The starting design is a 67-residue minibinder that lays two helices against its target, a DUF6908 domain-containing protein from Euryarchaeota. All structures and outcomes here are computed predictions, not assay results.

Target sequence, possibly one domain of the protein: MFINPILSTIERGYRKTMQDVFQSIYQKMAKIGVFDVRQYAVIESPPNVPLCIDKLSDDVYALSQNPEEEGVMYADPDMEIRVDHQKKTAEPLTFQVLEEKRVVYPAPGKVDLKARNELAHFLDNWLSDLIQKGFIRNQ

Starting binder: MTREEREERFRKQVERVLKRMEQIEKLLAEVSAGGAASEHQRNSYAFMYRLLARMLERLVEEYEAAQ

Folding the sequences together gives this model.
């Protein structure tokens, strides 16, 4: 049986505990300084696209990079993230790139578990990339 | 909206999606030889690529249905 290398890589990523990933996301958001934001902040780390941080509620933040082409800004990406400070976990709620949006909780009482798992791994990797590129408010 | 305006909007949307998909292909090629740390990055790029491919399919379907 031939296994697609990209598909196999994705399947291995799903075998990690999601709780470990949610804790990792929380730790990286704290390292960036997301939780110090009261309403809105922008972190610049040229030549990278700036990171926008919006506090949407007591426990939900939006993180986004919005590159501009000829005066028009595009989400690339924009993610809403729910945080639990008591458990020290964070989980993705939404993801947007260009005009395409993915939602983890599409309706009351409904959850897209595949989207949650995929977006959590994406978010965990994206935050690592941001930290590596110097997106840290206290620096 | 005129036929010409719909066609131009469609072309710009497709171009934007294809441009981003091409950038992701280049990023995937750059990290293809990496170890475990690169695995997470490859997974994220593959996810974005699949999402953009579905968006492109939808854009084509909607444009053809409007003709």
């Amino acid at each position: 049986m031939f296994i697609n290398p990209i598909l196999s890589t994705i399947e291995r990523g799903y075998r990690k505990t999601m709780q470990d990933v949610f804790q990792s996301i929380y730790q990286k958001m704290a390292k960036i300084g997301v939780f110090d934001v009261r309403q809105y902040a922008v972190i610049e780390s040229p030549p990278n696209v700036p990171l926008c941080i919006d506090k949407l509620s007591d426990d939900v933040y939006a993180l986004s990079q919005n590159p501009e082409e000829e005066g028009v800004m595009y989400a690339d990406p924009d993610m809403e993230i729910r945080v639990d400070h008591q458990k020290k976990t964070a989980e993705p709620l939404t993801f947007q790139v260009l005009e395409e949006k993915r939602v983890v909780y599409p309706a009351p009482g409904k959850v897209d578990l595949k989207a949650r798992n995929e977006l959590a791994h994406f978010l965990d990797n994206w935050l690592s990339d941001l930290i590596q590129k110097g997106f840290i408010r206290n620096q | 909206m005129t036929r010409e305006e719909r066609e131009e909007r469609f072309r710009k949307q497709v171009e934007r999606v294809l441009k981003r998909m091409e950038q992701i292909e280049k990023l995937l090629a750059e990290v293809s030889a990496g170890g475990a740390a690169s695995e997470h990055q490859r997974n994220s790029y593959a996810f974005m690529y699949r999402l953009l491919a579905r968006m492109l399919e939808r854009l084509v379907e909607e444009y053809e249905a409007a003709q």

On binder helix 2, Ser44, Phe47, Met48, Leu51 and Leu52 cover a hydrophobic patch formed by target Phe95, Val97, Leu119 and Phe122, while binder Met55 and Arg58 meet target Glu100. On helix 1, Arg16 rests against target Tyr74 and Leu98, and binder Lys19 and Arg20 form salt bridges with target Glu69 and Asp76, respectively.

Every mutation is made in the binder. Each mutant is built on, and compared with, the best design so far, called the template.

## Mutant 1

What do Val17→Ile and Met48→Lys do?

Result: They are predicted to impair binding, and the template stays. Val17 grazes target Leu98 and Met48 lies against target Phe122, but the mutant cannot be placed reliably, so no new contacts explain the loss.

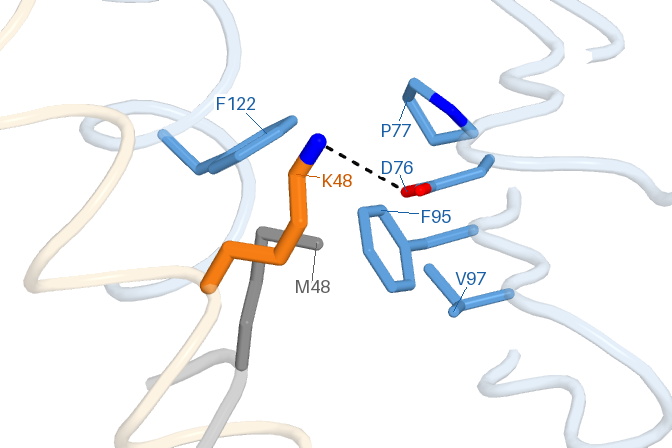
Met48→Lys near target Asp76, Phe95, Val97 and Phe122, with the old side chain gray, the new one orange and target residues blue. Dashes in these pictures mark polar contacts in a single prediction; some don't hold up in repeat predictions, and the text doesn't count them.

## Mutant 2

How do Ser44→Val, Met48→Lys and Arg58→Glu fare?

Result: The predicted effect is about neutral, so the template is unchanged. In a shifted pose, Val44 reaches beyond target Phe122 to Asn125 and Trp126, and binder Lys48 adds a salt bridge to target Asp76. Position 58 swaps its ionic partner from target Glu100 to Arg102, while binder Arg16 leaves target Tyr74 for Glu99. Gains and losses may cancel.

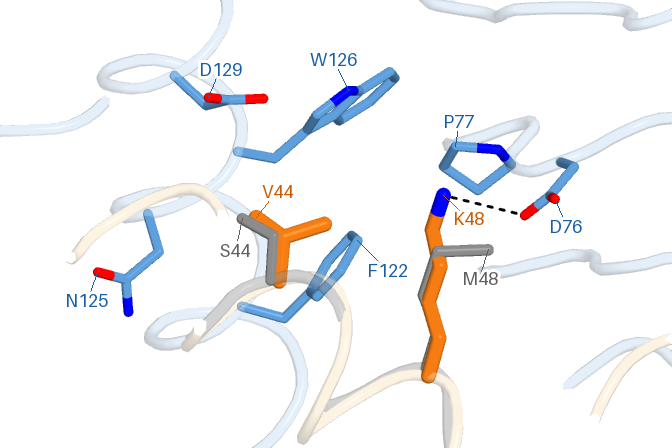
Ser44→Val and Met48→Lys near target Asp76, Phe122 and Trp126, with the old binder laid onto the new pose.

## Mutant 3

What follows from Ser38→Asn, His40→Asn and Leu51→Phe?

Result: The trio is predicted to improve binding greatly, and this becomes the template. Phe51 keeps leucine's contacts with target Phe95 and Glu100 and also reaches Val97. Position 38 has no lasting contact either way, and position 40 loses a backbone hydrogen bond with target Asn125. Fuller coverage of the patch by the aromatic ring is a plausible cause, though it is not tested alone.

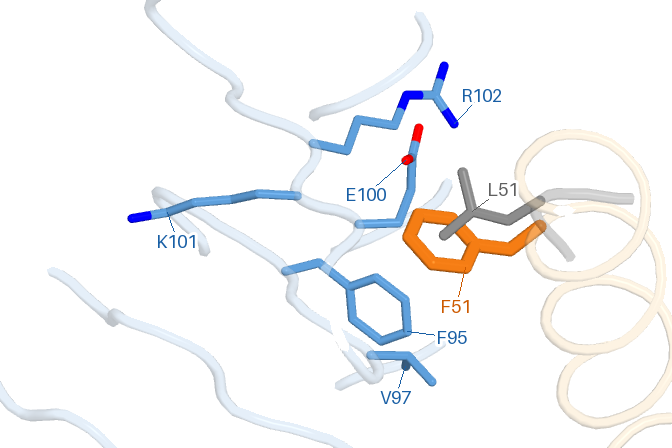
Leu51→Phe beside target Phe95, Val97 and Glu100.

## Mutant 4

What happens with Arg16→Phe and Arg58→Ser?

Result: The pair is predicted to destabilize the complex severely and is dropped. Phe16 touches target Tyr74 and Leu98 as arginine does, but short, neutral Ser58 gives up both packing and a salt bridge with target Glu100. Removing two positive charges beside an acidic surface may account for the cost.

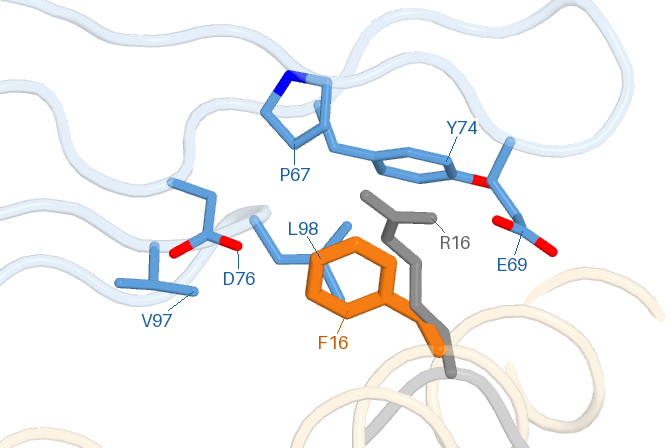
Arg16→Phe beside target Tyr74 and Leu98.

## Mutant 5

How does the design respond to Val17→Ala and Leu52→Ala?

Result: It is far less likely to bind, by the model, and the template stands. Val17 and Leu52 only brush target Leu98 and Val97, respectively, yet the mutant finds no dependable pose. Such light contacts hardly explain this; the larger side chains may support the binder's own fold.

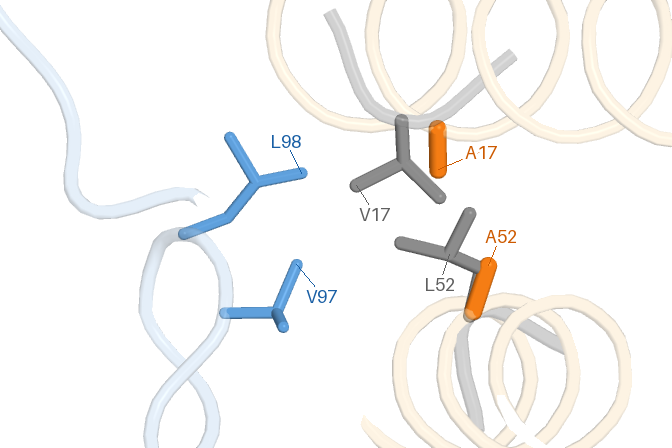
Leu52→Ala and Val17→Ala near target Val97 and Leu98.

## Mutant 6

What comes of Tyr45→Leu with Met48→Lys?

Result: The predicted effect is positive, and both are carried forward. Position 45 makes no stable target contact in either form. Lys48 gives up methionine's contacts with target Phe95 and Val97, keeps Phe122 and gains a salt bridge to Asp76. Binder Leu52 also settles against target Val97. Lysine seems suited to this border, offering carbon atoms to the ring and a charged tip to the acid, although Leu45 may contribute indirectly.

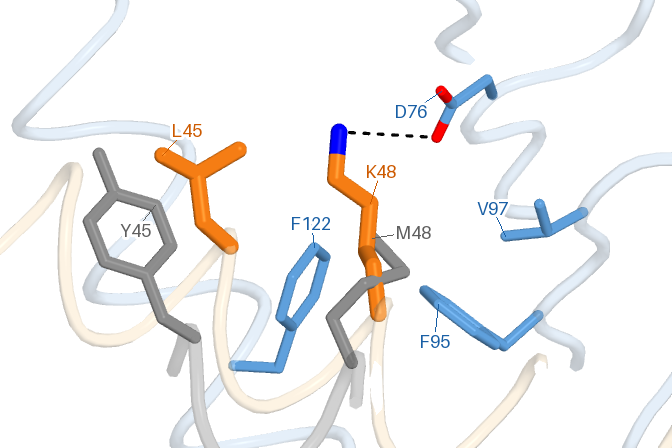
Met48→Lys and Tyr45→Leu with target Asp76, Phe95, Val97 and Phe122.

## Mutant 7

What is the effect of Lys19→Gly, Ala37→Pro and Lys48→Leu?

Result: They are predicted to impair binding sharply, and none is kept. Gly19 loses salt bridges to target Glu69 and Glu70, and the loop at position 37 loses its backbone hydrogen bond with target Gln132. Leu48 touches target Phe95 in place of Asp76 and Phe122. Any of these lost polar links could matter.

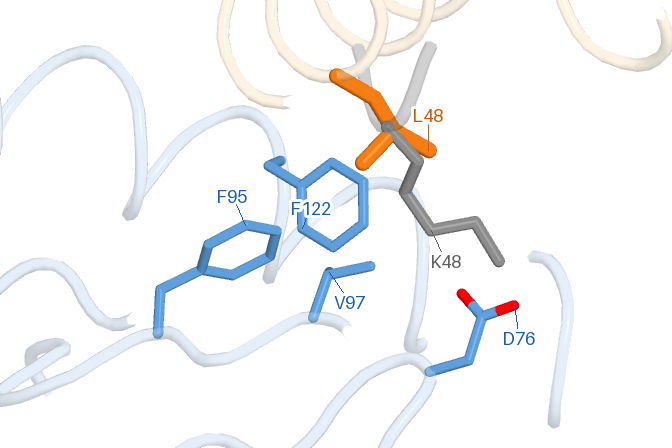
Lys48→Leu among target Asp76, Phe95 and Phe122.

## Mutant 8

Where do Phe47→Ser and Arg58→Pro lead?

Result: The predicted effect is strongly negative, so the template remains. Phe47 spans target Phe95, Glu118, Leu119 and Phe122, and binder Arg58 pairs with target Glu100. The mutant's placement is uncertain, but serine probably leaves the patch uncovered, and proline may distort helix 2.

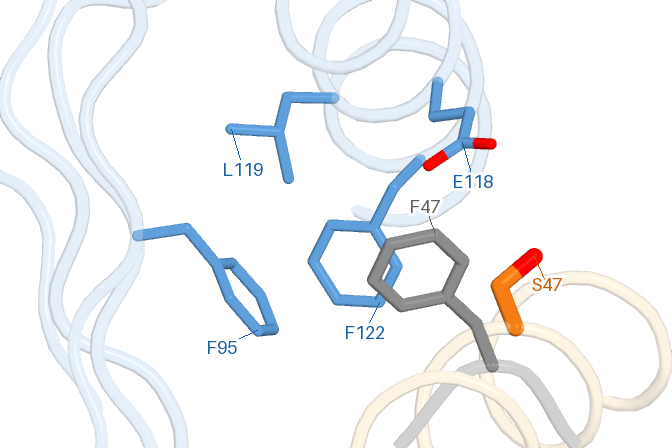
Phe47→Ser facing target Phe95, Glu118, Leu119 and Phe122.

## Mutant 9

What about Asn43→Ala, Lys48→Met and Met55→Gly?

Result: By the model, this mutant is much less likely to bind, and it is set aside. Ala43 loses a faint contact with target Asn125. Met48 regains target Phe95 and Val97 but forfeits the Asp76 salt bridge. Binder Gly55 leaves target Leu98 and scarcely reaches Glu100, and the pose moves. Lost charge pairing and a helix loosened by glycine are both plausible causes.

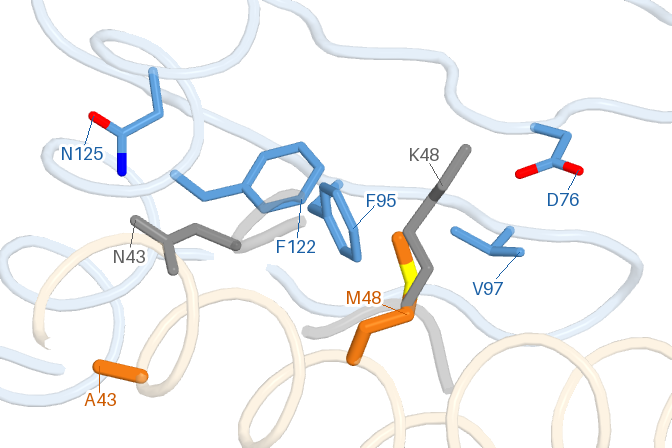
Lys48→Met and Asn43→Ala near target Asp76, Phe122 and Asn125.

## Mutant 10

How do Arg16→Phe and Arg20→Lys affect the complex?

Result: They are predicted to destabilize it greatly and are not retained. Phe16 trades a salt bridge with target Glu99 for packing against Glu69, Tyr74 and Leu98. Binder Lys20 pairs with target Glu69 instead of Asp76 and hydrogen-bonds to Tyr74. The new contacts apparently cannot replace those of the arginines.

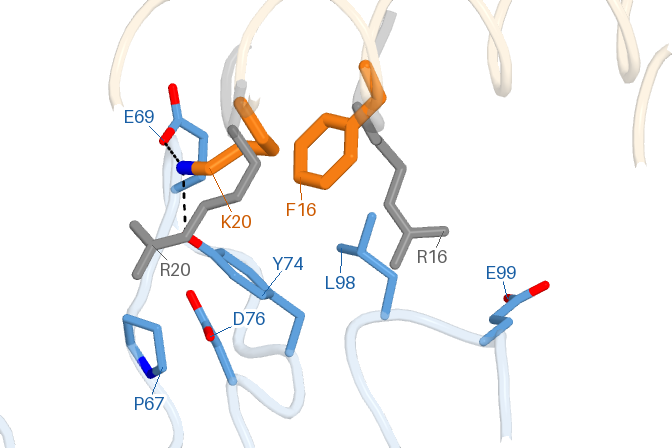
Arg16→Phe and Arg20→Lys near target Glu69, Tyr74, Asp76 and Glu99.

## Mutant 11

What changes with Arg58→Gly and Glu62→Asp?

Result: The predicted effect is negative, and the template holds. Gly58 loses the packing and salt bridge with target Glu100, while neither acid at position 62 engages the target steadily. That makes position 58 the likelier cause.

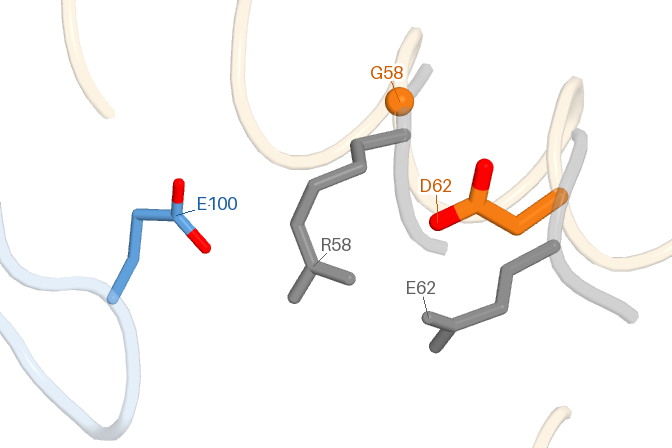
Arg58→Gly and Glu62→Asp with target Glu100.

## Mutant 12

How do Val17→Trp, Met55→Arg and Arg58→Tyr turn out?

Result: The set is predicted to impair binding severely and is discarded. In the template, these positions lie along target Leu98 and Glu100. With no trustworthy pose for the mutant, crowding by tryptophan and loss of the Arg58 salt bridge remain conjectures.

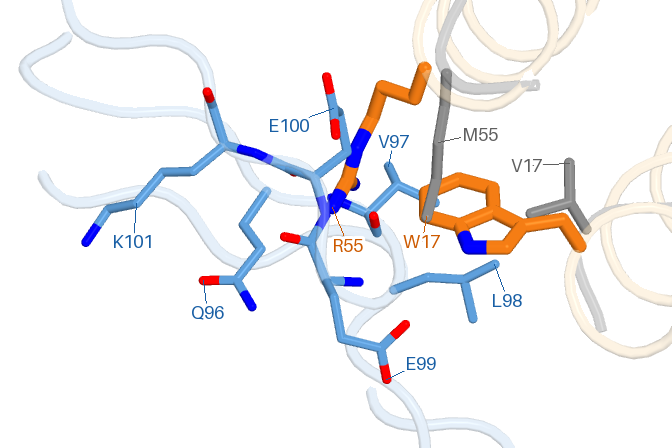
Met55→Arg and Val17→Trp near target Leu98, Glu99 and Glu100, with the mutant laid onto the template's pose.

## Mutant 13

What do Arg16→Gly, Phe47→Met and Phe51→Tyr bring?

Result: Binding is far less likely, by the model, so the template stays. The mutations remove the partner of target Glu99 and alter both rings that meet target Phe95. No reliable pose emerges to show which change matters most.

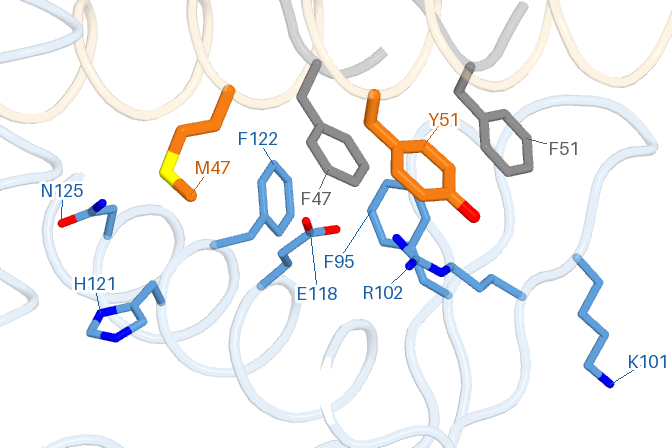
Phe47→Met and Phe51→Tyr near target Phe95, Arg102, Glu118 and Phe122.

## Mutant 14

What happens when Gln23→Met accompanies Phe51→His?

Result: A large negative effect is predicted, and neither is kept. Met23 loses glutamine's hydrogen bond to target Glu69. His51 retains the ring's neighbours and adds a hydrogen bond to the backbone of target Glu100, while binder Leu52 slips off target Val97. A polar ring may be costly to bury here, though the loss at position 23 could also contribute.

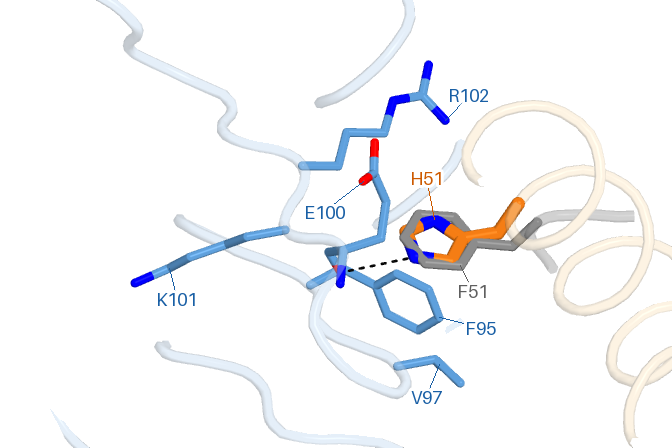
Phe51→His beside target Phe95, Val97 and Glu100.

## Mutant 15

How do Gln13→Arg and Ser44→Val perform?

Result: They are predicted to stabilize the complex, and both enter the template. Arg13 forms a salt bridge with target Glu99, where glutamine has no steady partner. Serine at position 44 meets only target Phe122, whereas valine also reaches Asn125 and Trp126. Charge pairing and broader nonpolar packing may both help.

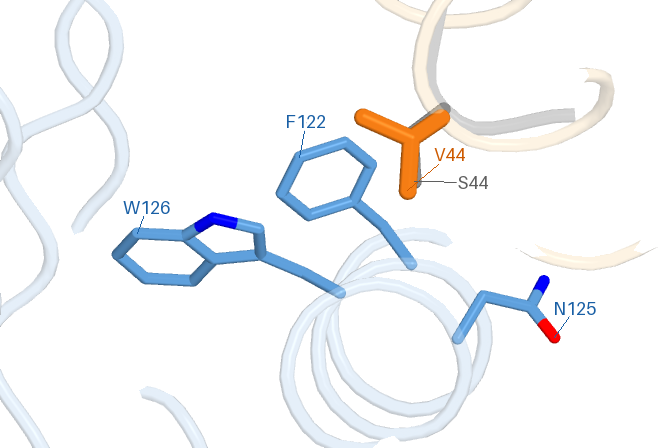
Ser44→Val against target Phe122, Asn125 and Trp126.

## Mutant 16

What results from Glu15→Gln, Val31→Ile and Met55→Ala?

Result: Predicted binding is essentially unchanged, and the template stays. Positions 15 and 31 have no regular target partners. Ala55 keeps target Glu100 but loses Leu98 and Glu99. New contacts, from binder Arg13 to target Glu100 and binder Phe51 to target Lys101, may compensate.

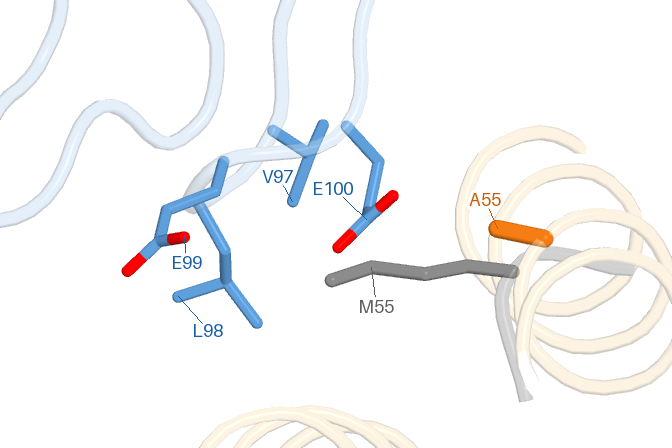
Met55→Ala beside target Leu98, Glu99 and Glu100.

## Mutant 17

What do Gln41→Glu and Glu62→Asp do?

Result: Their predicted effect is roughly neutral, and they are not adopted. Glu41 gains a salt bridge to target Lys133 but puts a negative charge against target Asp129, so attraction and repulsion may balance. Position 62 again makes no lasting contact.

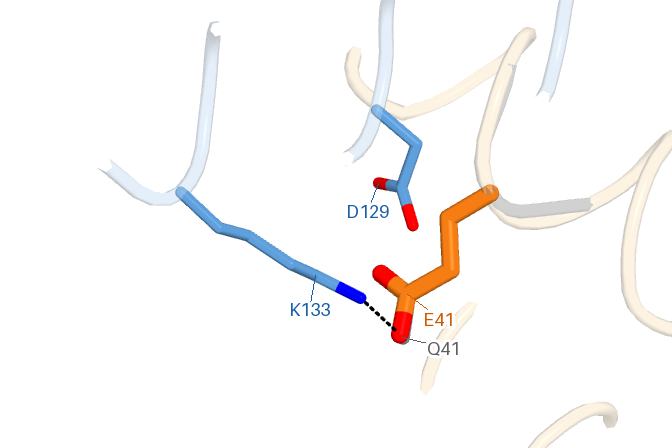
Gln41→Glu near target Asp129 and Lys133.

## The final design

The best design overall is mutant 15: MTREEREERFRKRVERVLKRMEQIEKLLAEVSAGGAANENQRNVLAFKYRFLARMLERLVEEYEAAQ

It carries Gln13→Arg, Ser38→Asn, His40→Asn, Ser44→Val, Tyr45→Leu, Met48→Lys and Leu51→Phe. Together they are predicted to improve binding greatly over the start, and the interface is modelled with confidence.

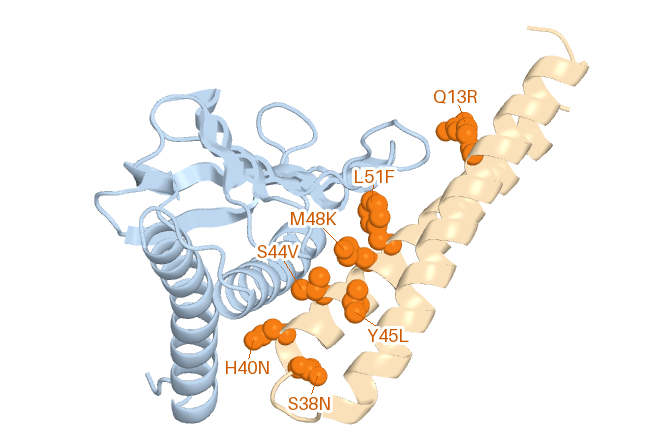
The final complex, with the target pale blue, the binder pale orange and side chains that differ from the start as orange spheres.

## What this target wants

The predictions favor a hydrophobic centre bordered by positive charges, though each position's role is inferred from grouped mutations. In the centre, they favor phenylalanines at binder positions 47 and 51 around target Phe95, valine at 44 against target Phe122 and Trp126, and leucine at 52 by target Val97. At the border, they favor binder Lys48 for target Asp76, binder Arg13 for target Glu99 and binder Arg58 for target Glu100. Binder Arg16, Lys19, Arg20 and Gln23 complete the rim around target Glu69, Tyr74 and Asp76.

The predictions disfavor combinations that put small or polar residues in place of the central rings, neutralize the basic rim, replace binder Val17, or bring glycine or proline into the helices. They leave more freedom at binder positions 15, 31, 41 and 62, and tolerate alanine at 55.